# Nanobody substitutions against coiled-coil-helix-coiled-coil-helix domain-containing protein 7

The target was coiled-coil-helix-coiled-coil-helix domain-containing protein 7 from Pancrustacea, possibly a single domain of it.

Target sequence: MVDEKNPCLKEQNQSFHCLTENNYNRNACAGYFENYKRCKDFWNEVRVTRRREGIQPNLPPAEEREQIKRDLLNKSRSGTL

Starting nanobody, numbered sequentially: QVQLVESGGGLVQPGGSLRLSCAASGSISSMEVVGWYRQAPGEQRESVASMRNDDVTYYADSVKGRFTISRDNAKNTVALQMNSLKPEDTAVYYCHAFRFDSDGVEDYWGQGTQVTVSS

Here is the predicted structure of the unmutated complex.
């Protein structure tokens, strides 16, 4: 399970792809790095919340992650957070 | 914070070899990218060689086949083997490490080591 420990593997790979396309000029890739950071911040909040609630594992299994993401985005848009 | 210290620079004749080493005060295995940049007088700093945290490497076209990046996570070091050196390789070489996740990018730079290739 390559993605089991890194819920942001897609975003990380997009950042690496940008670096390769730009001769490792990292200033050209700032938007991809920001997107990766937002992904990591999101899942860190999920981990912290689950730890506080006593839920193990703190990082949800890979198959649950898309639904958790959708549920939390809907809560954020509806103002229920 | 990670501190990076380079060593191994010096004066060498064309066709010669040098090995640069970079010692880190913190774990480099947590960095998305570790590598080497160089800057010649009057030029912009350019990437020479980089290694991802999954060991995939990048080399600038000008050094492919001559330079080899490696790392030793147990010793917390990054090395650059430079063979078949040419006068255009003359520059200050900087050890560099970064990760993507603090304020977009969190960069660490060494102070640099001079490499001079001249006949």
């Amino acid at each position: 399970m390559v993605d089991e420990k890194n819920p942001c593997l897609k975003e990380q790979n997009q950042s690496f792809h940008c670096l390769t396309e730009n001769n490792y000029n990292r200033n050209a890739c700032a938007g991809y790095f920001e997107n990766y950071k937002r992904c990591k911040d999101f899942w860190n909040e999920v981990r912290v919340t689950r730890r506080r609630e006593g839920i193990q594992p703190n990082l949800p299994p890979a198959e649950e992650r898309e639904q958790i993401k959708r549920d939390l985005l809907n809560k954020s848009r509806s103002g229920t957070l | 914070q990670v501190q990076l210290v380079e060593s191994g620079g010096g004066l060498v004749q064309p066709g010669g070899s040098l090995r640069l080493s970079c010692a880190a005060s913190g774990s480099i295995s947590s960095m998305e990218v570790v590598g080497w940049y160089r800057q010649a007088p009057g030029e912009q700093r350019e990437s020479v060689a980089s290694m991802r945290n999954d060991d995939v490497t990048y080399y600038a076209d000008s050094v492919k086949g001559r330079f080899t990046i490696s790392r030793d996570n147990a010793k917390n070091t990054v090395a650059l083997q430079m063979n078949s050196l040419k006068p255009e390789d003359t520059a200050v070489y900087y050890c560099h490490a970064f990760r993507f996740d603090s304020d977009g990018v969190e960069d660490y730079w060494g102070q640099g080591t001079q490499v001079t290739v001249s006949s």

Every structure and binding outcome described here was computed rather than measured.

## S102D

S102D, in the nanobody's CDR3, gave a predicted gain over the starting design and became the current lead. The starting design could not be placed reliably on the target, whereas this variant could, with D102 grazing target K37. An acid may suit that lysine's positive charge, but so faint a contact hardly explained the gain.

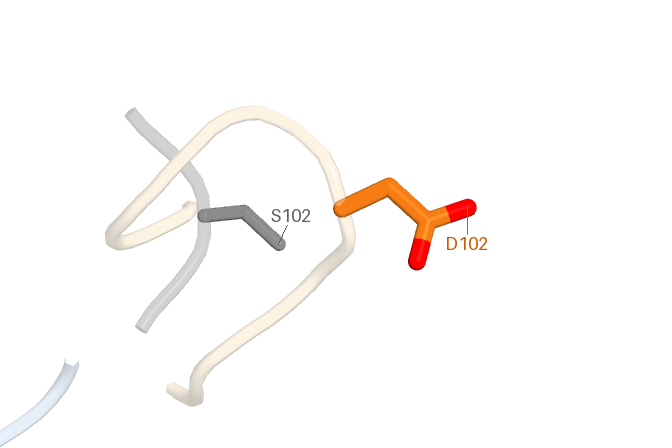
S102D, with the old binder laid onto the new pose and no target residue near enough to draw; close-ups show old side chains gray, new ones orange and target residues blue. Dashes in these pictures mark polar contacts in a single prediction; only those that persist from model to model count as bonds in the text.

## F100D and D107E

Computed binding went down sharply with the CDR3 pair F100D and D107E. In the current lead, F100 lay against target F33, Y36, K37 and K40, and D107 formed a salt bridge with target R26. The variant had no dependable pose. Trading a hydrophobic ring for a small acid was the more drastic change, though the two effects were not separated.

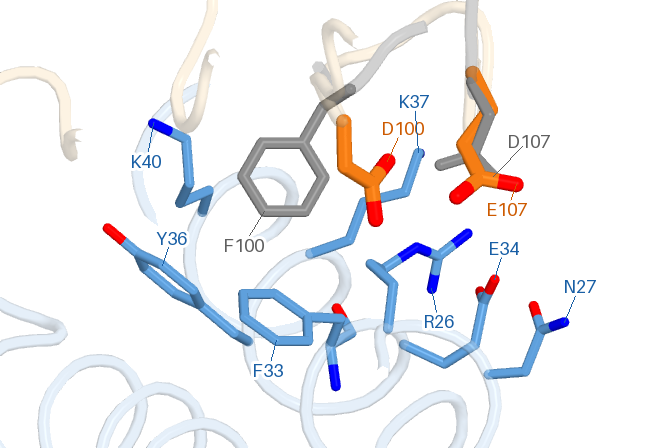
F100D and D107E laid onto the earlier pose, with target residues including R26, F33, Y36 and K40.

## F98L and D107L

The variant combining F98L and D107L in CDR3 ranked far lower. F98 had rested against target R26 and F33, while D107 paired with R26's charge. Leucines supply neither a flat ring nor a negative charge, and either loss might explain why the placement became uncertain.

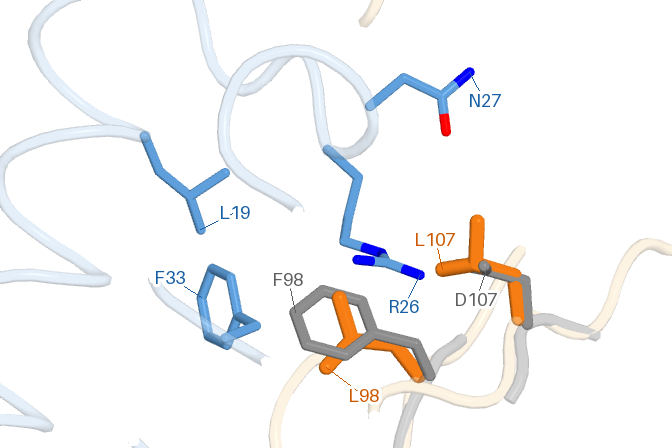
F98L and D107L laid onto the earlier pose, with target L19, R26, N27 and F33.

## D102E and D107Y

D102E with D107Y, both in CDR3, was expected to reduce affinity greatly. No reliable complex emerged. D102E kept the acid that had brushed target K37, while D107Y removed the salt bridge to target R26, making it the likelier, though unproven, cause.

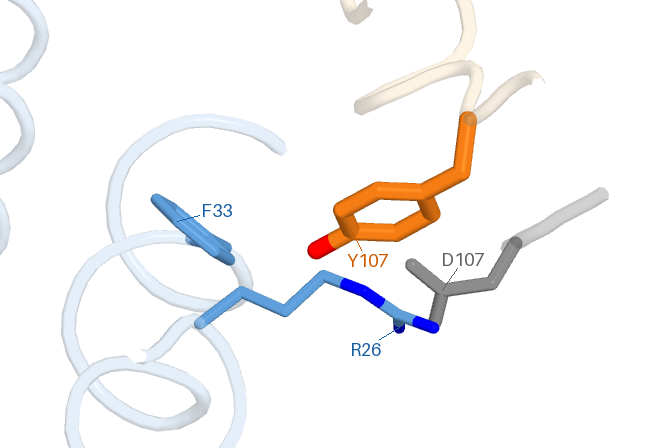
D107Y with target R26 and F33.

## R52S

A large predicted loss followed R52S in CDR2. R52 had leaned on target F16, and with serine the binding mode was unresolved. Arginine's long chain and flat charged end can cover an aromatic ring, which serine was probably too short to do.

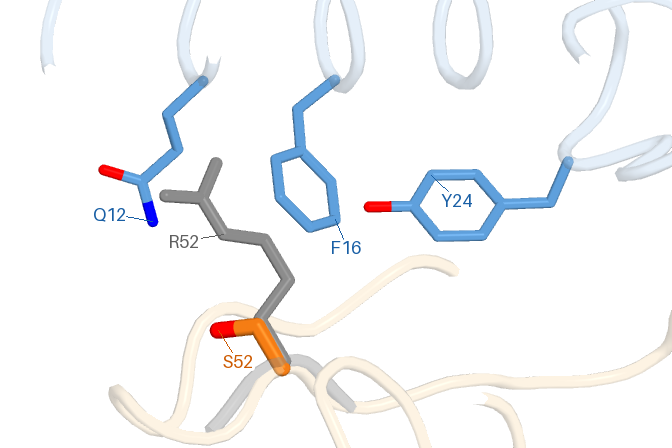
R52S laid onto the earlier pose, with target Q12, F16 and Y24.

## Y58H and D107N

Y58H in CDR2 and D107N in CDR3 together ranked much worse. Y58 had hydrogen-bonded to the backbone of target N23 and nestled against the loop residues N23 and Y24. Histidine has less reach, and asparagine lacks the charge that D107 offered target R26. Either could have left the model unable to settle on a pose.

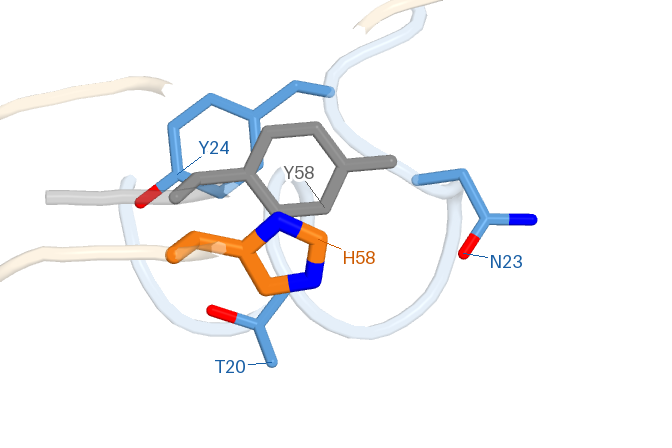
Y58H with target T20, N23 and Y24.

## E32N

With E32N in CDR1, computed binding went up, and the variant became the current lead. E32 had skimmed target F16 and Y36, and N32 made similarly light contact with target Q12 and F16.

The larger changes were in CDR3. F100 gained contact with target S15, the D101 backbone hydrogen-bonded to target Y36, and D102 formed a salt bridge with target K40. Meanwhile, F98 and F100 left target F33, and V105 left target R26. Removing the charge may have let CDR3 settle differently.

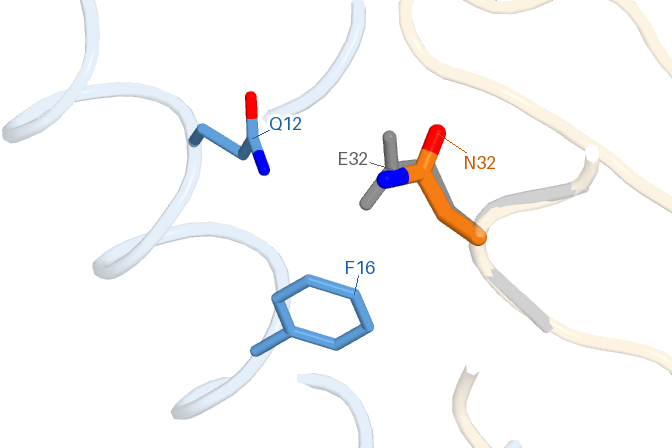
E32N, with the old binder laid onto the new pose, beside target Q12 and F16.

## R52F and F100N

Pairing R52F in CDR2 with F100N in CDR3 produced a large predicted loss. R52 had covered target F16, and F100 had sat among the target's helical residues Q12, S15, F16 and Y36. The variant could not be docked with confidence. With both sites changed, it remained unclear whether phenylalanine could stand in for R52.

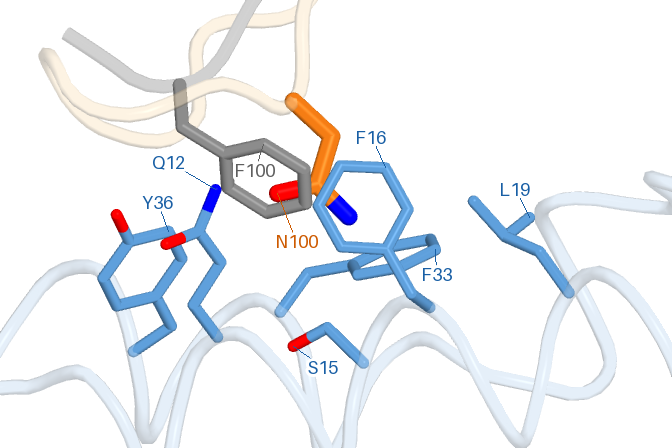
F100N with target residues including Q12, S15, F16 and Y36.

## D101I

The CDR3 substitution D101I ranked lower than the current lead. The backbone hydrogen bond from D101 to target Y36 disappeared, leaving I101 only a glancing contact there. Since the bond came from the main chain, the bulky, branched isoleucine may have acted by shifting the loop.

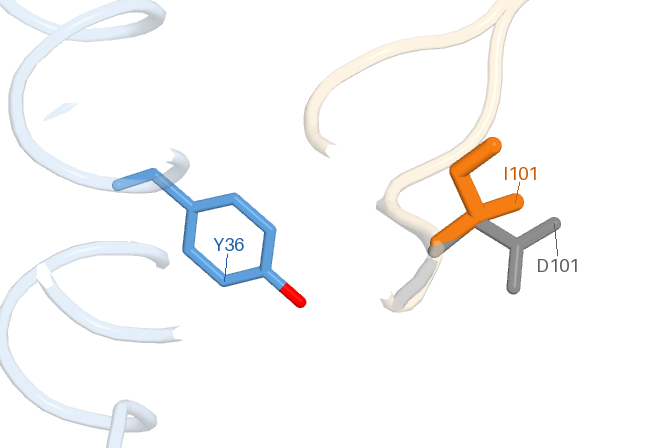
D101I with target Y36.

## F100N

On its own, F100N in CDR3 was expected to reduce affinity severely. The ring that had fitted against target Q12, S15, F16 and Y36 was gone, and no trustworthy pose remained. A small polar amide apparently could not fill this partly aromatic surface. This substitution alone could account for the outcome of the R52F pair.

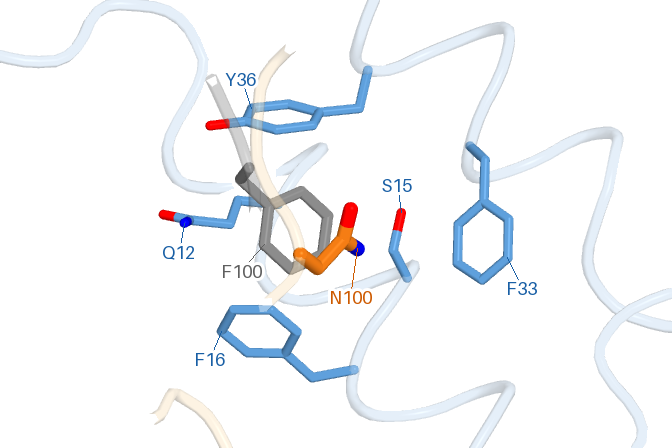
F100N with target Q12, S15, F16, F33 and Y36.

## Y58Q

Computed binding went down steeply for Y58Q in CDR2. Y58 had provided both a hydrogen bond to the backbone of target N23 and packing against N23 and Y24, and the variant's position was uncertain. Glutamine can hydrogen-bond too, so tyrosine's rigid ring and reach probably mattered.

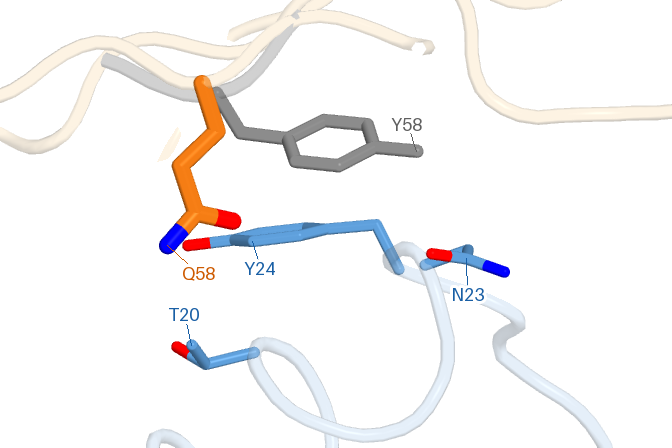
Y58Q laid onto the earlier pose, with target T20, N23 and Y24.

## V33E and F98L

V33E in CDR1, made together with F98L in CDR3, ranked far worse. V33 had touched target F16, and F98 now lay against target L19 and R26. No convincing pose survived. A charge beside F16 or the missing ring could each have been responsible, as F98L was never tested alone.

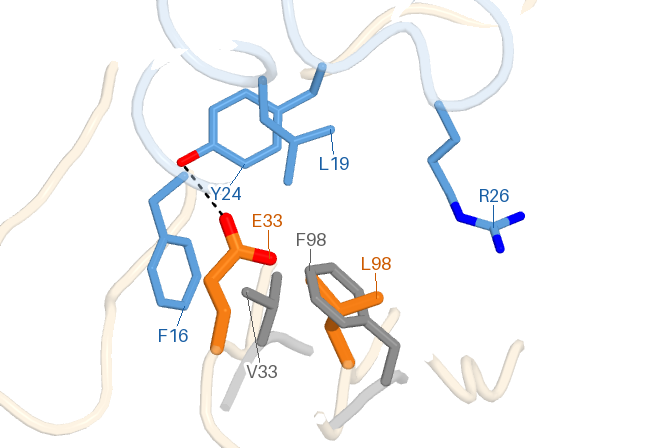
V33E and F98L with target F16, L19, Y24 and R26.

## M31L and D101S

M31L in CDR1 and D101S in CDR3 were together expected to enhance affinity, and both passed into the current lead. Neither M31 nor L31 had a lasting contact with the target, and S101 kept the backbone hydrogen bond to target Y36. That bond evidently needed no acidic side chain, but the contacts did not explain the gain or assign it to either substitution.

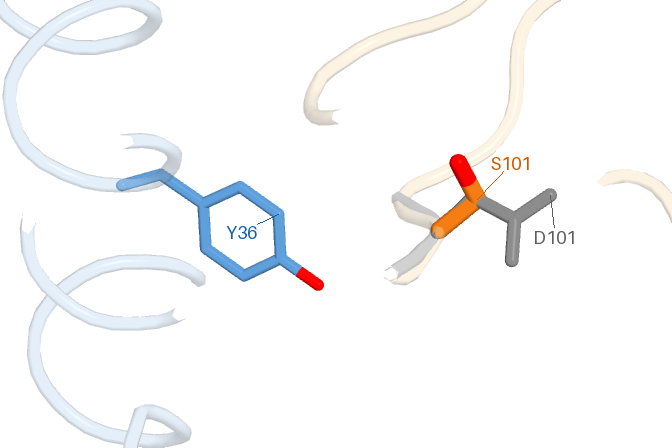
D101S with target Y36.

## V33I

The CDR1 variant V33I ranked worse. The larger isoleucine kept valine's contact with target F16 and also reached target Y24. Elsewhere, F98 regained target F33, but H96 lost its packing against target R26. That loss may have outweighed the added hydrophobic contact.

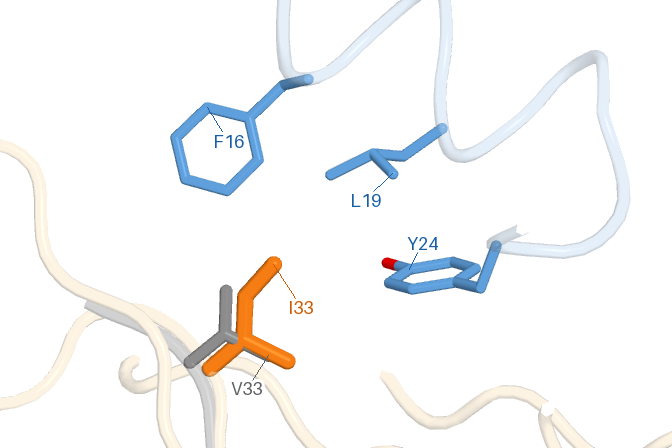
V33I with target F16, L19 and Y24.

## V105M

V105M in CDR3 brought a predicted loss. Methionine rested on target F33 just as valine had, and F98 picked up target F16. The contacts offered no clear explanation, although a more flexible side chain may cost more to hold in place.

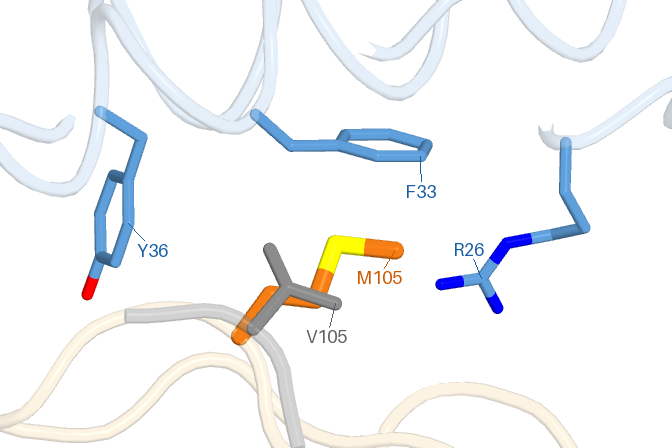
V105M with target R26, F33 and Y36.

## V33I and D107E

V33I in CDR1 combined with D107E in CDR3 ranked higher and became the current lead. I33 again spanned target F16 and Y24. E107 preserved the salt bridge to target R26 and also packed against that arginine. F98 and F100 gained contact with target F33, and V105 with target Y36.

Because V33I alone had ranked worse, D107E made the difference in this background, perhaps through its longer reach. Whether it would help without I33 was untested, but the result pointed to F100D as the cause of the earlier pair's predicted loss.

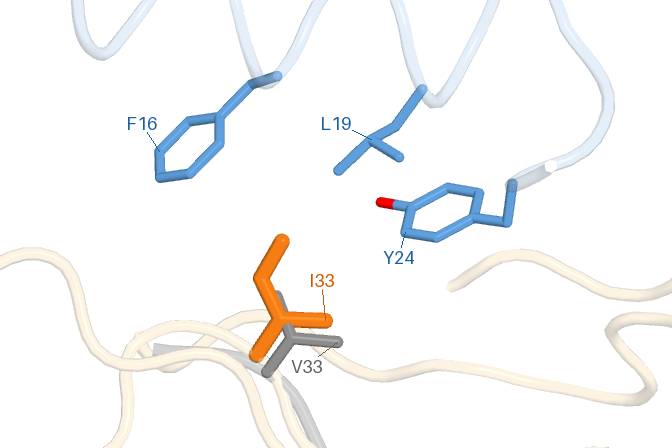
V33I with target F16, L19 and Y24.

## S50G

For S50G in CDR2, computed binding went down a long way. S50 had sat against target Y24, whereas glycine made no persistent contact. Nanobody Y37 and H96 also lost target R26, and F100 lost target F33. Removing even this small side chain may have left a gap or loosened the strand, disturbing the wider interface.

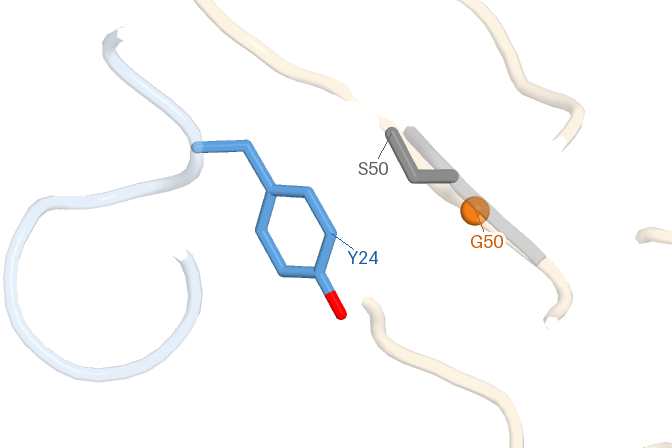
S50G with target Y24.

## Final design

The best design overall carried M31L, E32N, V33I, D101S, S102D and D107E. It ranked far higher than the starting nanobody, and its interface was predicted with confidence.

Final sequence: QVQLVESGGGLVQPGGSLRLSCAASGSISSLNIVGWYRQAPGEQRESVASMRNDDVTYYADSVKGRFTISRDNAKNTVALQMNSLKPEDTAVYYCHAFRFSDDGVEEYWGQGTQVTVSS

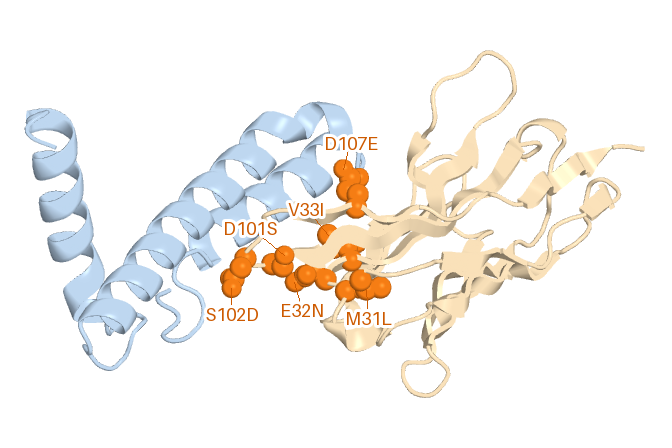
The final complex, with the target pale blue, the binder pale orange and side chains that differ from the start as orange spheres.

## What the target wants from a binder

The predictions favored aromatic and hydrophobic cover for the target's helices. Nanobody F100 lay against target Q12, S15, F16, F33 and Y36, flanked by F98 on L19, R26 and F33 and a compact V105 on F33 and Y36. Target F16 was also covered by the long R52 and the aliphatic I33, the latter favored only alongside E107.

At the target's N23–Y24 loop, the models preferred tyrosine at nanobody position 58 and serine over glycine at 50. Framework S47 added packing on target Y24, and framework Y37 hydrogen-bonded to its backbone.

Acids suited the target's basic residues, with D102 facing K40 and E107 facing R26, which nanobody Y37, H96 and W109 also surrounded. Small polar residues were favored at 32 and at 101, whose backbone bonded to target Y36.

The predictions argued against small polar replacements for F100 or R52, glutamine at 58, glycine at 50, isoleucine at 101 and methionine at 105. Losing the ring at 98, losing the acid at 107 and placing an acid at 33 also looked unfavorable, though each was tested only alongside another substitution.